Client: My target is a rhodanese domain-containing protein: MGFLDFIFGTKKRQVQDFLDNGAVVLDVRTQREWDKGHIENSKHIPLDDLHNHVNELKQMNKPFVVCCESGIRSAKAAKFLNLNNIEATNGGGWVGLSKKL

The starting design is an 87-residue minibinder: DSEEFRRYASRFSRESLRKIYEIADAVFDEDVESDEEFEREIRKAVSEVSELFRENGFEDLEDLSIEEAADMLDVLRRYFKAVLEEQ

Folding the sequences together gives this model.
Amino acid sequence: MGFLDFIFGTKKRQVQDFLDNGAVVLDVRTQREWDKGHIENSKHIPLDDLHNHVNELKQMNKPFVVCCESGIRSAKAAKFLNLNNIEATNGGGWVGLSKKL
Amino acid sequence: DSEEFRRYASRFSRESLRKIYEIADAVFDEDVESDEEFEREIRKAVSEVSELFRENGFEDLEDLSIEEAADMLDVLRRYFKAVLEEQ
């Protein structure tokens, strides 16, 4: 409980720090999922297309909080962005993330 | 924060720290074709990390959702990498 609680608290603080530093919310769900509902003012790039947008995202000079339906695709996306020197963290499922905004 | 994380990390042997880092990093180092495959890799990684946690006196990790497991593995890979590089 102690170390797990610390790990998850660390993650929560990291996401909040990103948001406090002006992070853009990046939704990597499919277009169909996006059309059914999404966070207002979030940026949308489906995960399968993300590699085509690396230069665009670099040029924004913003950190990203990545979201999807359940947190899995957004974890993959955040890792990909970090490997390309774009500051990103996994914000998890978009519904839960919307409640923190 | 980093000092508190370092305190927890010091309770692991260096061998366990390295193994945990390697397991956690491997989950995210190659693209997988399906989310189902990714979820299976996460579950396998959590099982291996849980054994290392238990061997070093920490609690069991097996009740985590897939999202929680992914977040845990990401935190572990980032912070254990930093600890291993300092030594």

Where do they meet?

Consultant: The binder covers a hydrophobic helix near the target's N-terminus, bearing Phe3, Leu4, Phe6, Ile7 and Phe8, and a second target helix presenting Ile72, Lys76 and Lys79. Every structure and effect on binding here comes from computation rather than experiment.

Client: What does changing the binder's phenylalanine 38 to glutamine do?

Consultant: Predicted affinity rises, making this variant the incumbent, the design that subsequent replacements build on. Phenylalanine, in helix 3, lies against target Ile72 and Lys76. Glutamine keeps the Ile72 contact and hydrogen-bonds to Lys76, so an amide probably suits this partly charged surface better.

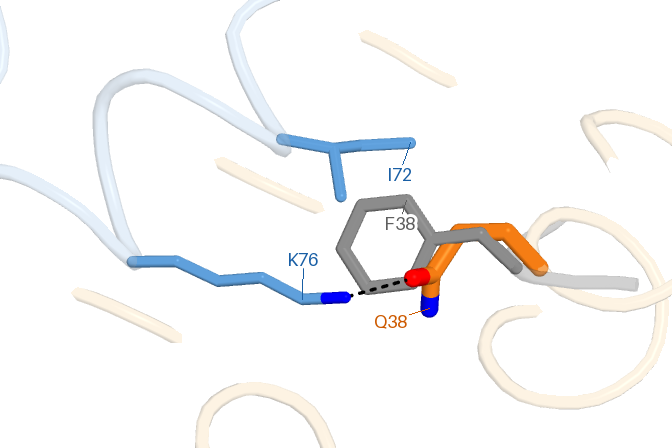
Phenylalanine 38 to glutamine near target Ile72 and Lys76, with the superimposed old side chain gray, the new one orange and target residues blue. Each close-up shows one of several predicted models, with close polar atoms joined by dashes; the text follows the consensus of the predictions, so the two can differ.

Client: And phenylalanine 5 to methionine, glutamate 30 to aspartate and tyrosine 79 to methionine?

Consultant: Predicted binding is improved, and all three are kept. In helix 4, residue 79 shifts from target Thr10 to Phe3 and Phe6, whose rings may suit flexible methionine. Met5 retains only Phe6, and loop residue 30 loses a backbone hydrogen bond to target Lys76. No single replacement can be credited.

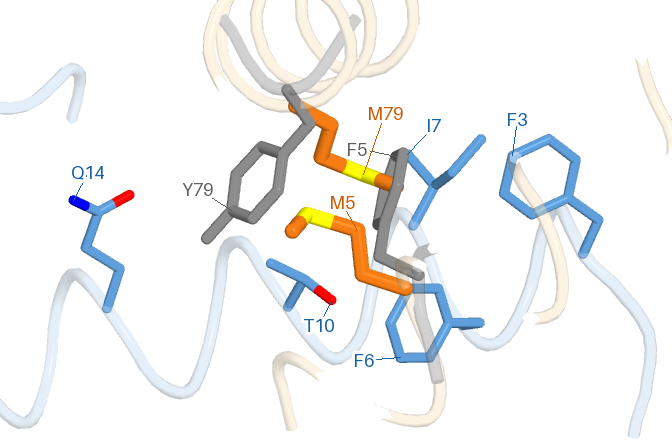
Phenylalanine 5 and tyrosine 79 to methionine, near target Phe3, Phe6 and Thr10.

Client: What about aspartate 25 to tyrosine, aspartate 31 to threonine and isoleucine 42 to methionine?

Consultant: That variant is a far poorer predicted binder. Tyr25 keeps the backbone hydrogen bond to target Lys79 but cannot form aspartate's salt bridge, a plausible cost. Thr31 loses a marginal contact with target Lys76, while Met42 still meets Ile72.

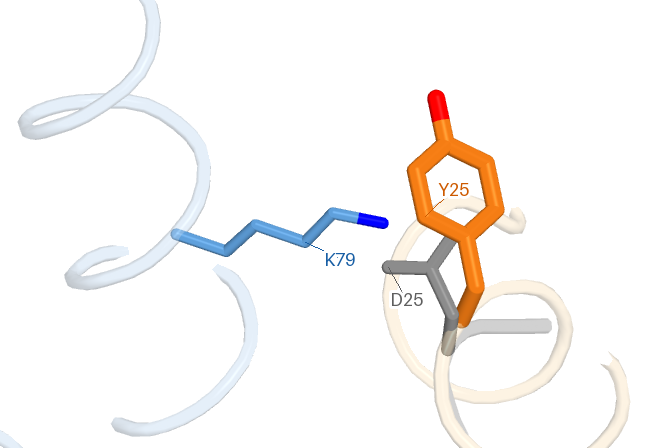
Aspartate 25 to tyrosine, beside target Lys79.

Client: Aspartate 30 to leucine, with alanine 70 to valine?

Consultant: Together they are predicted to boost binding, giving a new incumbent. Leu30 reaches target Leu47, Lys76 and Phe80, where aspartate had no stable partner. Val70 sits against target Gly71 and Ile72, which alanine only grazed. Added hydrophobic burial probably helps, as may a new salt bridge from binder Asp31 to Lys76, although Gln38 loses its hydrogen bond.

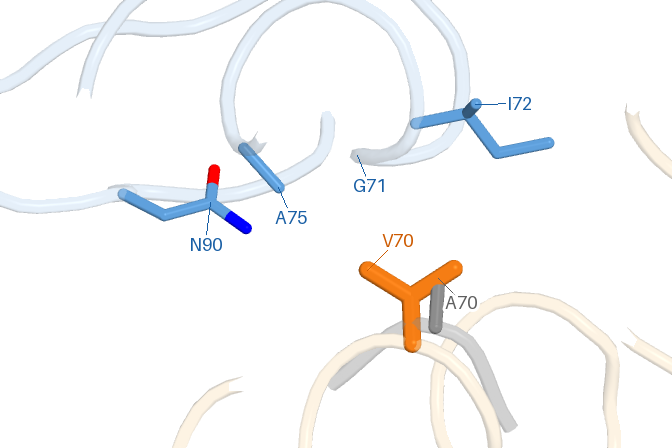
Alanine 70 to valine, near target Gly71 and Ile72.

Client: How do glutamate 68 to histidine and valine 75 to leucine fare?

Consultant: Predicted affinity is lower. Residue 68 touches target Phe8 either way. Leu75 holds target Ile7 and Thr10 but loses Lys11, hinting that valine's shape fits this part of helix 4 better.

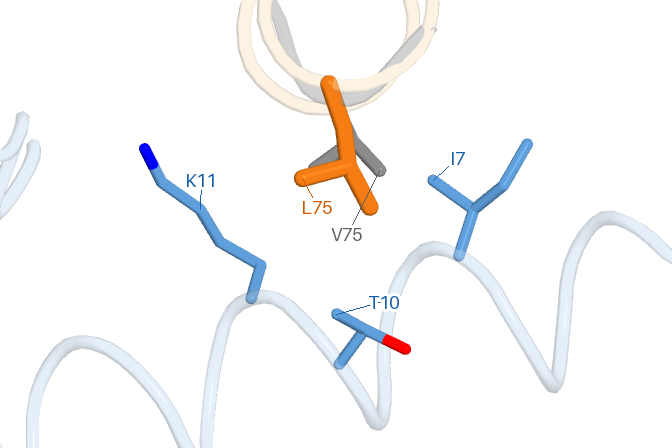
Valine 75 to leucine, near target Ile7, Thr10 and Lys11.

Client: And glutamate 68 to isoleucine plus arginine 77 to tyrosine?

Consultant: Predicted affinity falls sharply. Ile68 stays on target Phe8, but Tyr77 gives up arginine's contact with target Lys79, and binder Asp25 loses its bonds to that lysine too. Disruption around Lys79 may be responsible.

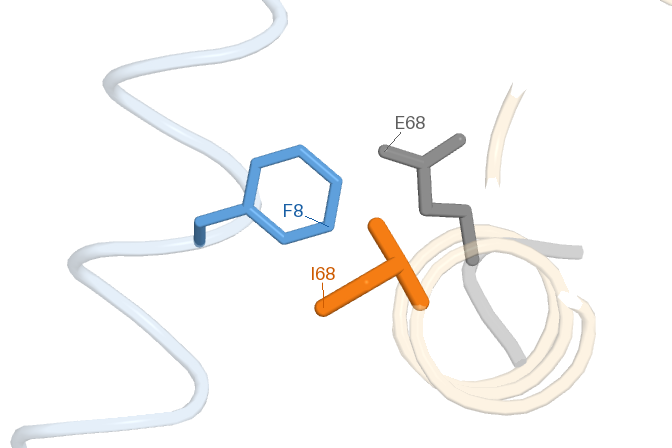
Glutamate 68 to isoleucine, beside target Phe8.

Client: What happens with tyrosine 8 to phenylalanine and glutamine 38 to phenylalanine?

Consultant: Predicted binding is greatly reduced. Without its hydroxyl, residue 8 in helix 1 cannot hydrogen-bond to the backbone of target Gly2. Phe38 adds contact with target Lys76, while binder Phe28 shifts from that lysine to Lys79. Either replacement could contribute.

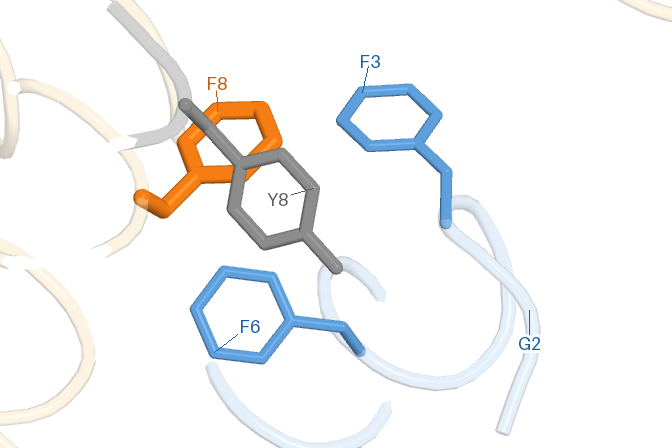
Tyrosine 8 to phenylalanine, near target Gly2, Phe3 and Phe6.

Client: Tyrosine 8 to phenylalanine, phenylalanine 58 to isoleucine and valine 75 to threonine?

Consultant: This is a poorer predicted binder. Phe8 of the binder keeps only target Phe3, loop residue 58 no longer reaches that ring, and Thr75 loses target Lys11. Thinner coverage of the target's N-terminal helix is the likely cause.

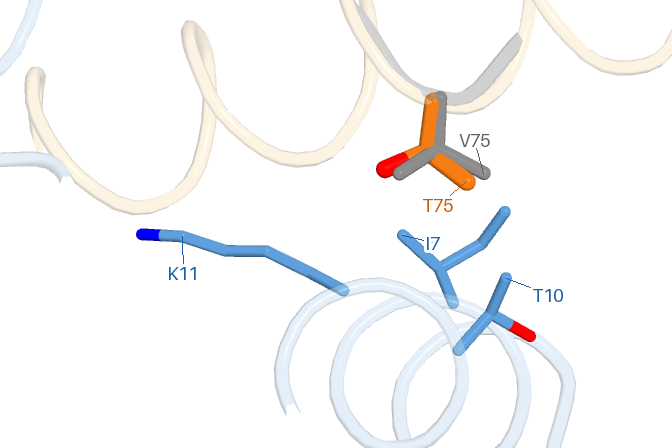
Valine 75 to threonine, near target Ile7, Thr10 and Lys11.

Client: And tyrosine 8 to phenylalanine alone?

Consultant: By itself it is predicted to diminish binding. The hydrogen bond to target Gly2 and the contact with Phe6 disappear, and binder Phe12 and Phe58 come away from target Phe3. The hydroxyl seems to help position this aromatic cluster.

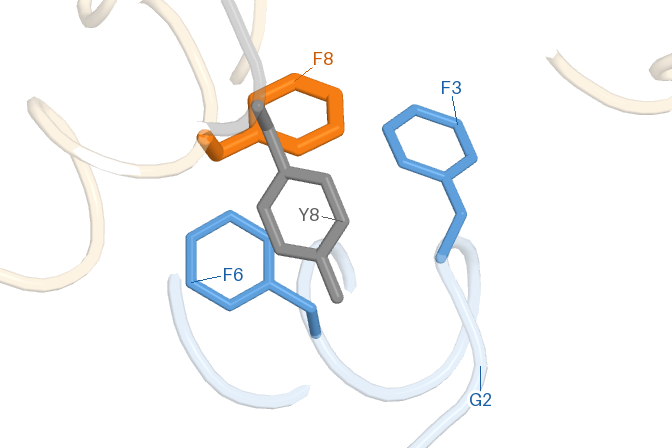
Tyrosine 8 to phenylalanine, with target Gly2, Phe3 and Phe6.

Client: What about aspartate 31 to tryptophan, glutamate 39 to isoleucine and glutamate 67 to arginine?

Consultant: Predicted affinity falls. Trp31 trades a salt bridge with target Lys76 for glancing contacts with it and Leu47, probably a poor exchange. Ile39 remains at the fringe of target Ile72, and Arg67 only skims target Ser70, where glutamate sat closer.

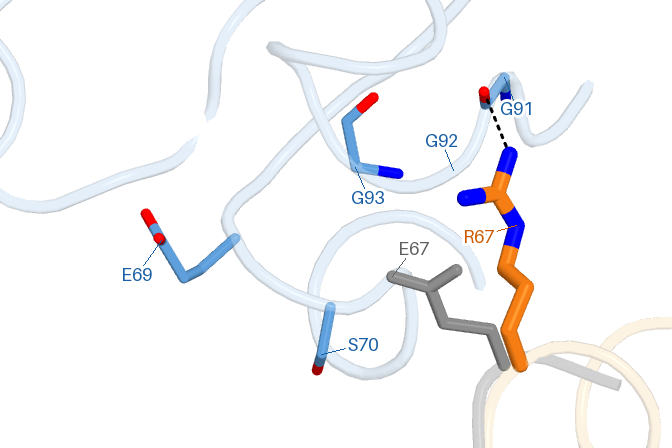
Glutamate 67 to arginine, near target Glu69, Ser70 and Gly93.

Client: Leucine 30 to glutamate, glutamine 38 to phenylalanine and methionine 79 to tyrosine?

Consultant: Predicted affinity is much lower with these starting residues restored. Glu30 leaves the target's Leu47 and Phe80 patch, Phe38 again lies against target Lys76, and Tyr79 turns from target Phe3 and Phe6 to Thr10. Lost hydrophobic contact in both regions plausibly adds up.

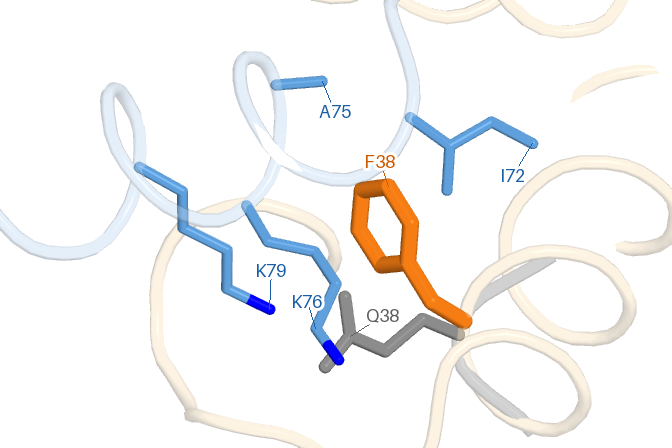
Glutamine 38 to phenylalanine, superimposed near target Ile72 and Lys76.

Client: And leucine 30 to phenylalanine, aspartate 31 to asparagine and arginine 78 to histidine?

Consultant: Predicted binding is essentially unchanged, so the incumbent stays. Phe30 retains only target Leu47, Asn31 replaces the salt bridge to target Lys76 with a hydrogen bond, and His78 loses a hydrogen bond to target Gln14. The loop may tolerate related chemistry, though opposing effects could be cancelling.

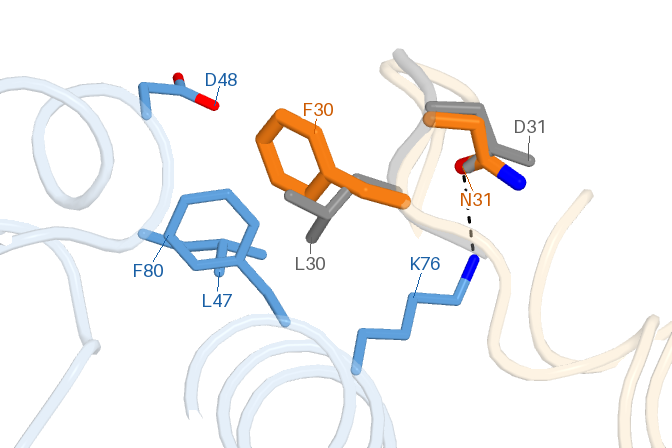
Leucine 30 to phenylalanine and aspartate 31 to asparagine, near target Leu47, Lys76 and Phe80.

Client: What does leucine 30 to glutamate do alone?

Consultant: It makes a poorer predicted binder. Glutamate gains a backbone hydrogen bond to target Lys76 but abandons Leu47 and Phe80. With the replacement isolated, this supports a hydrophobic side chain here.

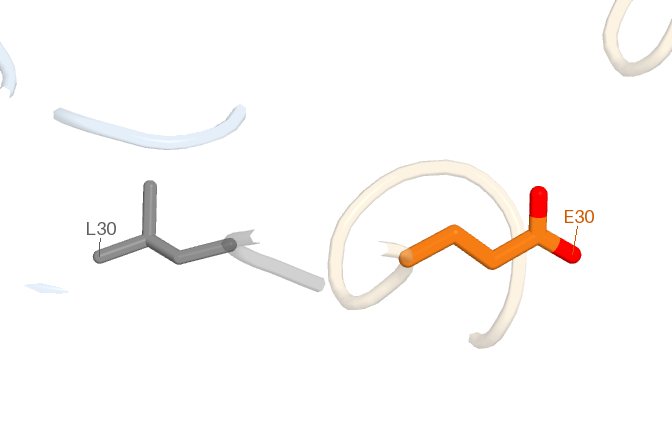
Leucine 30 to glutamate, superimposed, with no target residue near enough to show.

Client: Glutamate 4 to tryptophan, with valine 70 to tyrosine?

Consultant: The pair is predicted to diminish binding greatly. Trp4 touches target Phe6, as glutamate did. Tyr70 leaves target Gly71 and Ile72 for Ala75, and binder Asp25 loses its bonds to Lys79. The ring is probably too bulky for valine's niche.

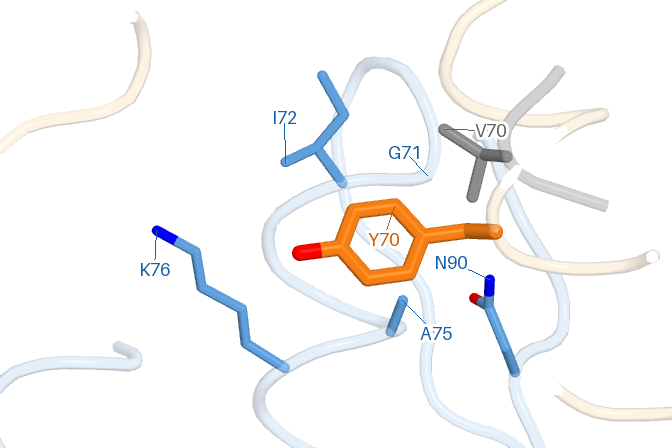
Valine 70 to tyrosine, near target Gly71, Ile72 and Ala75.

Client: How about isoleucine 42 to methionine, glutamate 68 to tyrosine and arginine 78 to asparagine?

Consultant: Predicted binding is reduced. Residues 42 and 68 keep their target partners, Ile72 and Phe8, while Asn78 loses the hydrogen bond to Gln14. The His78 variant lost that bond without a net penalty, so the contacts offer no clear explanation.

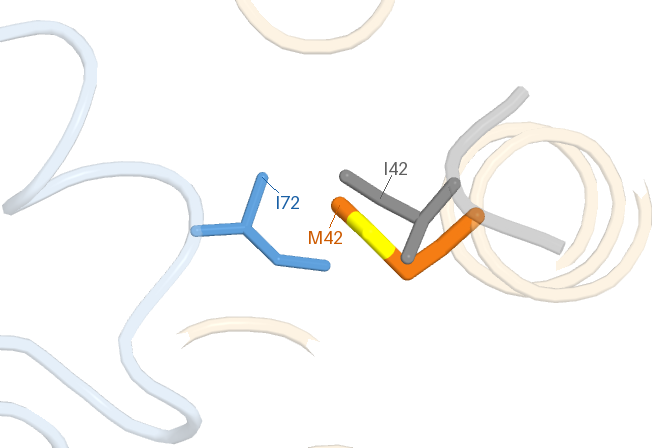
Isoleucine 42 to methionine, beside target Ile72.

Client: And arginine 14 to proline with methionine 72 to valine?

Consultant: Predicted affinity is higher, and this becomes the incumbent. Val72, in helix 4, keeps target Ile7 and exchanges Leu4 for Phe8, while binder Gln38 regains its hydrogen bond to Lys76. Residue 14, in helix 2, has no lasting target contact in either form, but proline might act through backbone shape, so the credit can't be divided.

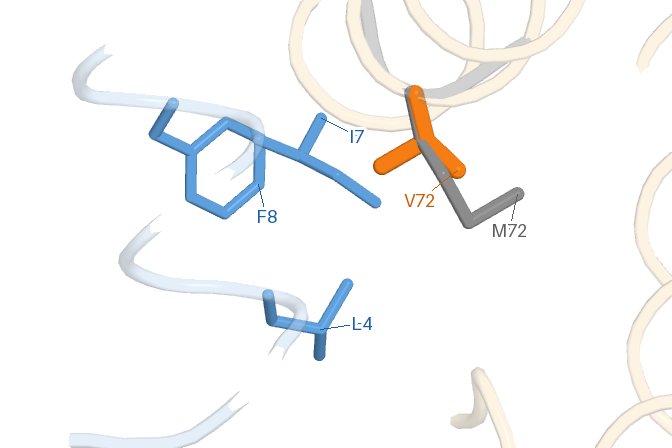
Methionine 72 to valine, near target Leu4, Ile7 and Phe8.

Client: Glutamine 38 to glutamate, phenylalanine 53 to tyrosine and methionine 79 to phenylalanine?

Consultant: Predicted affinity falls steeply. Despite its complementary charge, Glu38 loses the bond to target Lys76. Tyr53 stays on target Phe3, but Phe79 leaves Phe3 and Phe6 for Thr10, as tyrosine does, suggesting that rings fit poorly there. Binder Asp25 also detaches from Lys79.

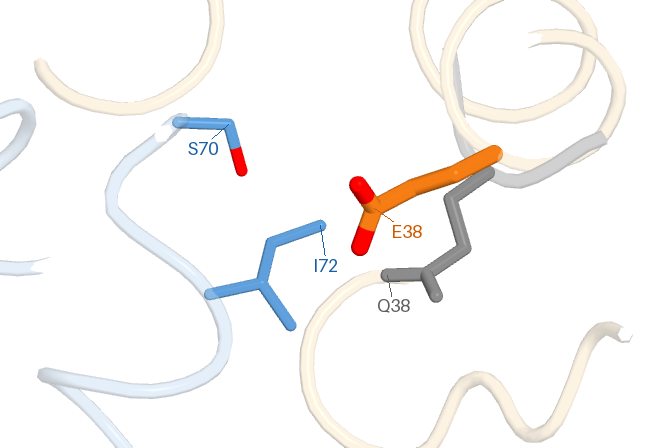
Glutamine 38 to glutamate, superimposed near target Ser70 and Ile72.

Client: What about phenylalanine 28 to histidine, glutamate 39 to arginine and glutamate 59 to lysine?

Consultant: The result is a much poorer predicted binder. His28, in helix 2, moves from target Ala75 and Lys76 to Lys79, which loses its bonds to binder Asp25. Arg39 only brushes the target, and Lys59 drops the contact with target Leu4. Added positive charge may also sit badly near a lysine-rich site.

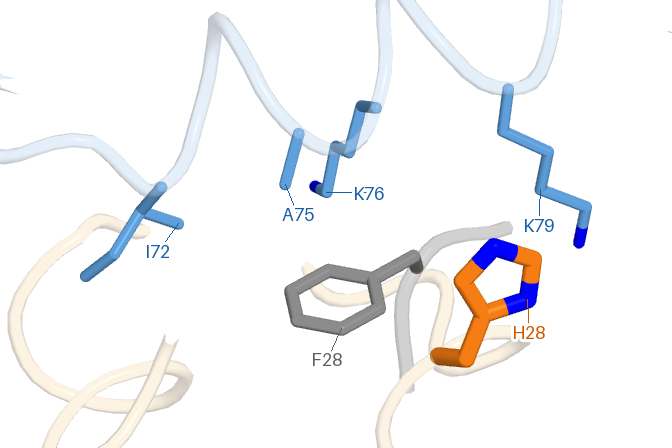
Phenylalanine 28 to histidine, near target Ala75, Lys76 and Lys79.

Client: Which design comes out best overall?

Consultant: The incumbent carrying Met5, Pro14, Leu30, Gln38, Val70, Val72 and Met79. It is a far better predicted binder than the start, with a confidently modelled interface.

Its sequence is: DSEEMRRYASRFSPESLRKIYEIADAVFDLDVESDEEQEREIRKAVSEVSELFRENGFEDLEDLSIEEAVDVLDVLRRMFKAVLEEQ

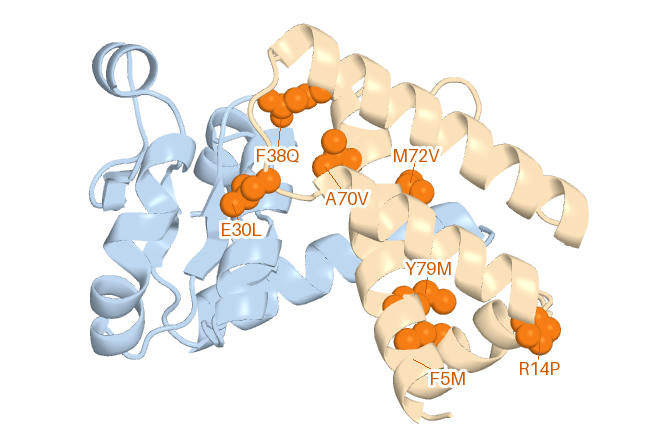
The final complex, with the target pale blue, the binder pale orange and side chains that differ from the start as orange spheres.

Client: So what does this target want from a binder?

Consultant: Along the target's N-terminal helix, the predictions favor a hydrophobic cradle: binder Phe12, Phe53 and Phe58 around target Phe3, compact valines at 72 and 75, flexible Met79, and Tyr8 with its hydroxyl. At the second helix, they favor small hydrophobic Val70 against target Gly71 and Ile72, hydrophobic Leu30 against Leu47 and Phe80, and polar partners for the target's lysines: Gln38 and Asp31 for Lys76, Asp25 for Lys79.

Single replacements argue against phenylalanine at binder positions 8 and 38 and glutamate at 30. Combined variants argue, less conclusively, against rings at 70 or 79 and changes that pull Asp25 away from target Lys79.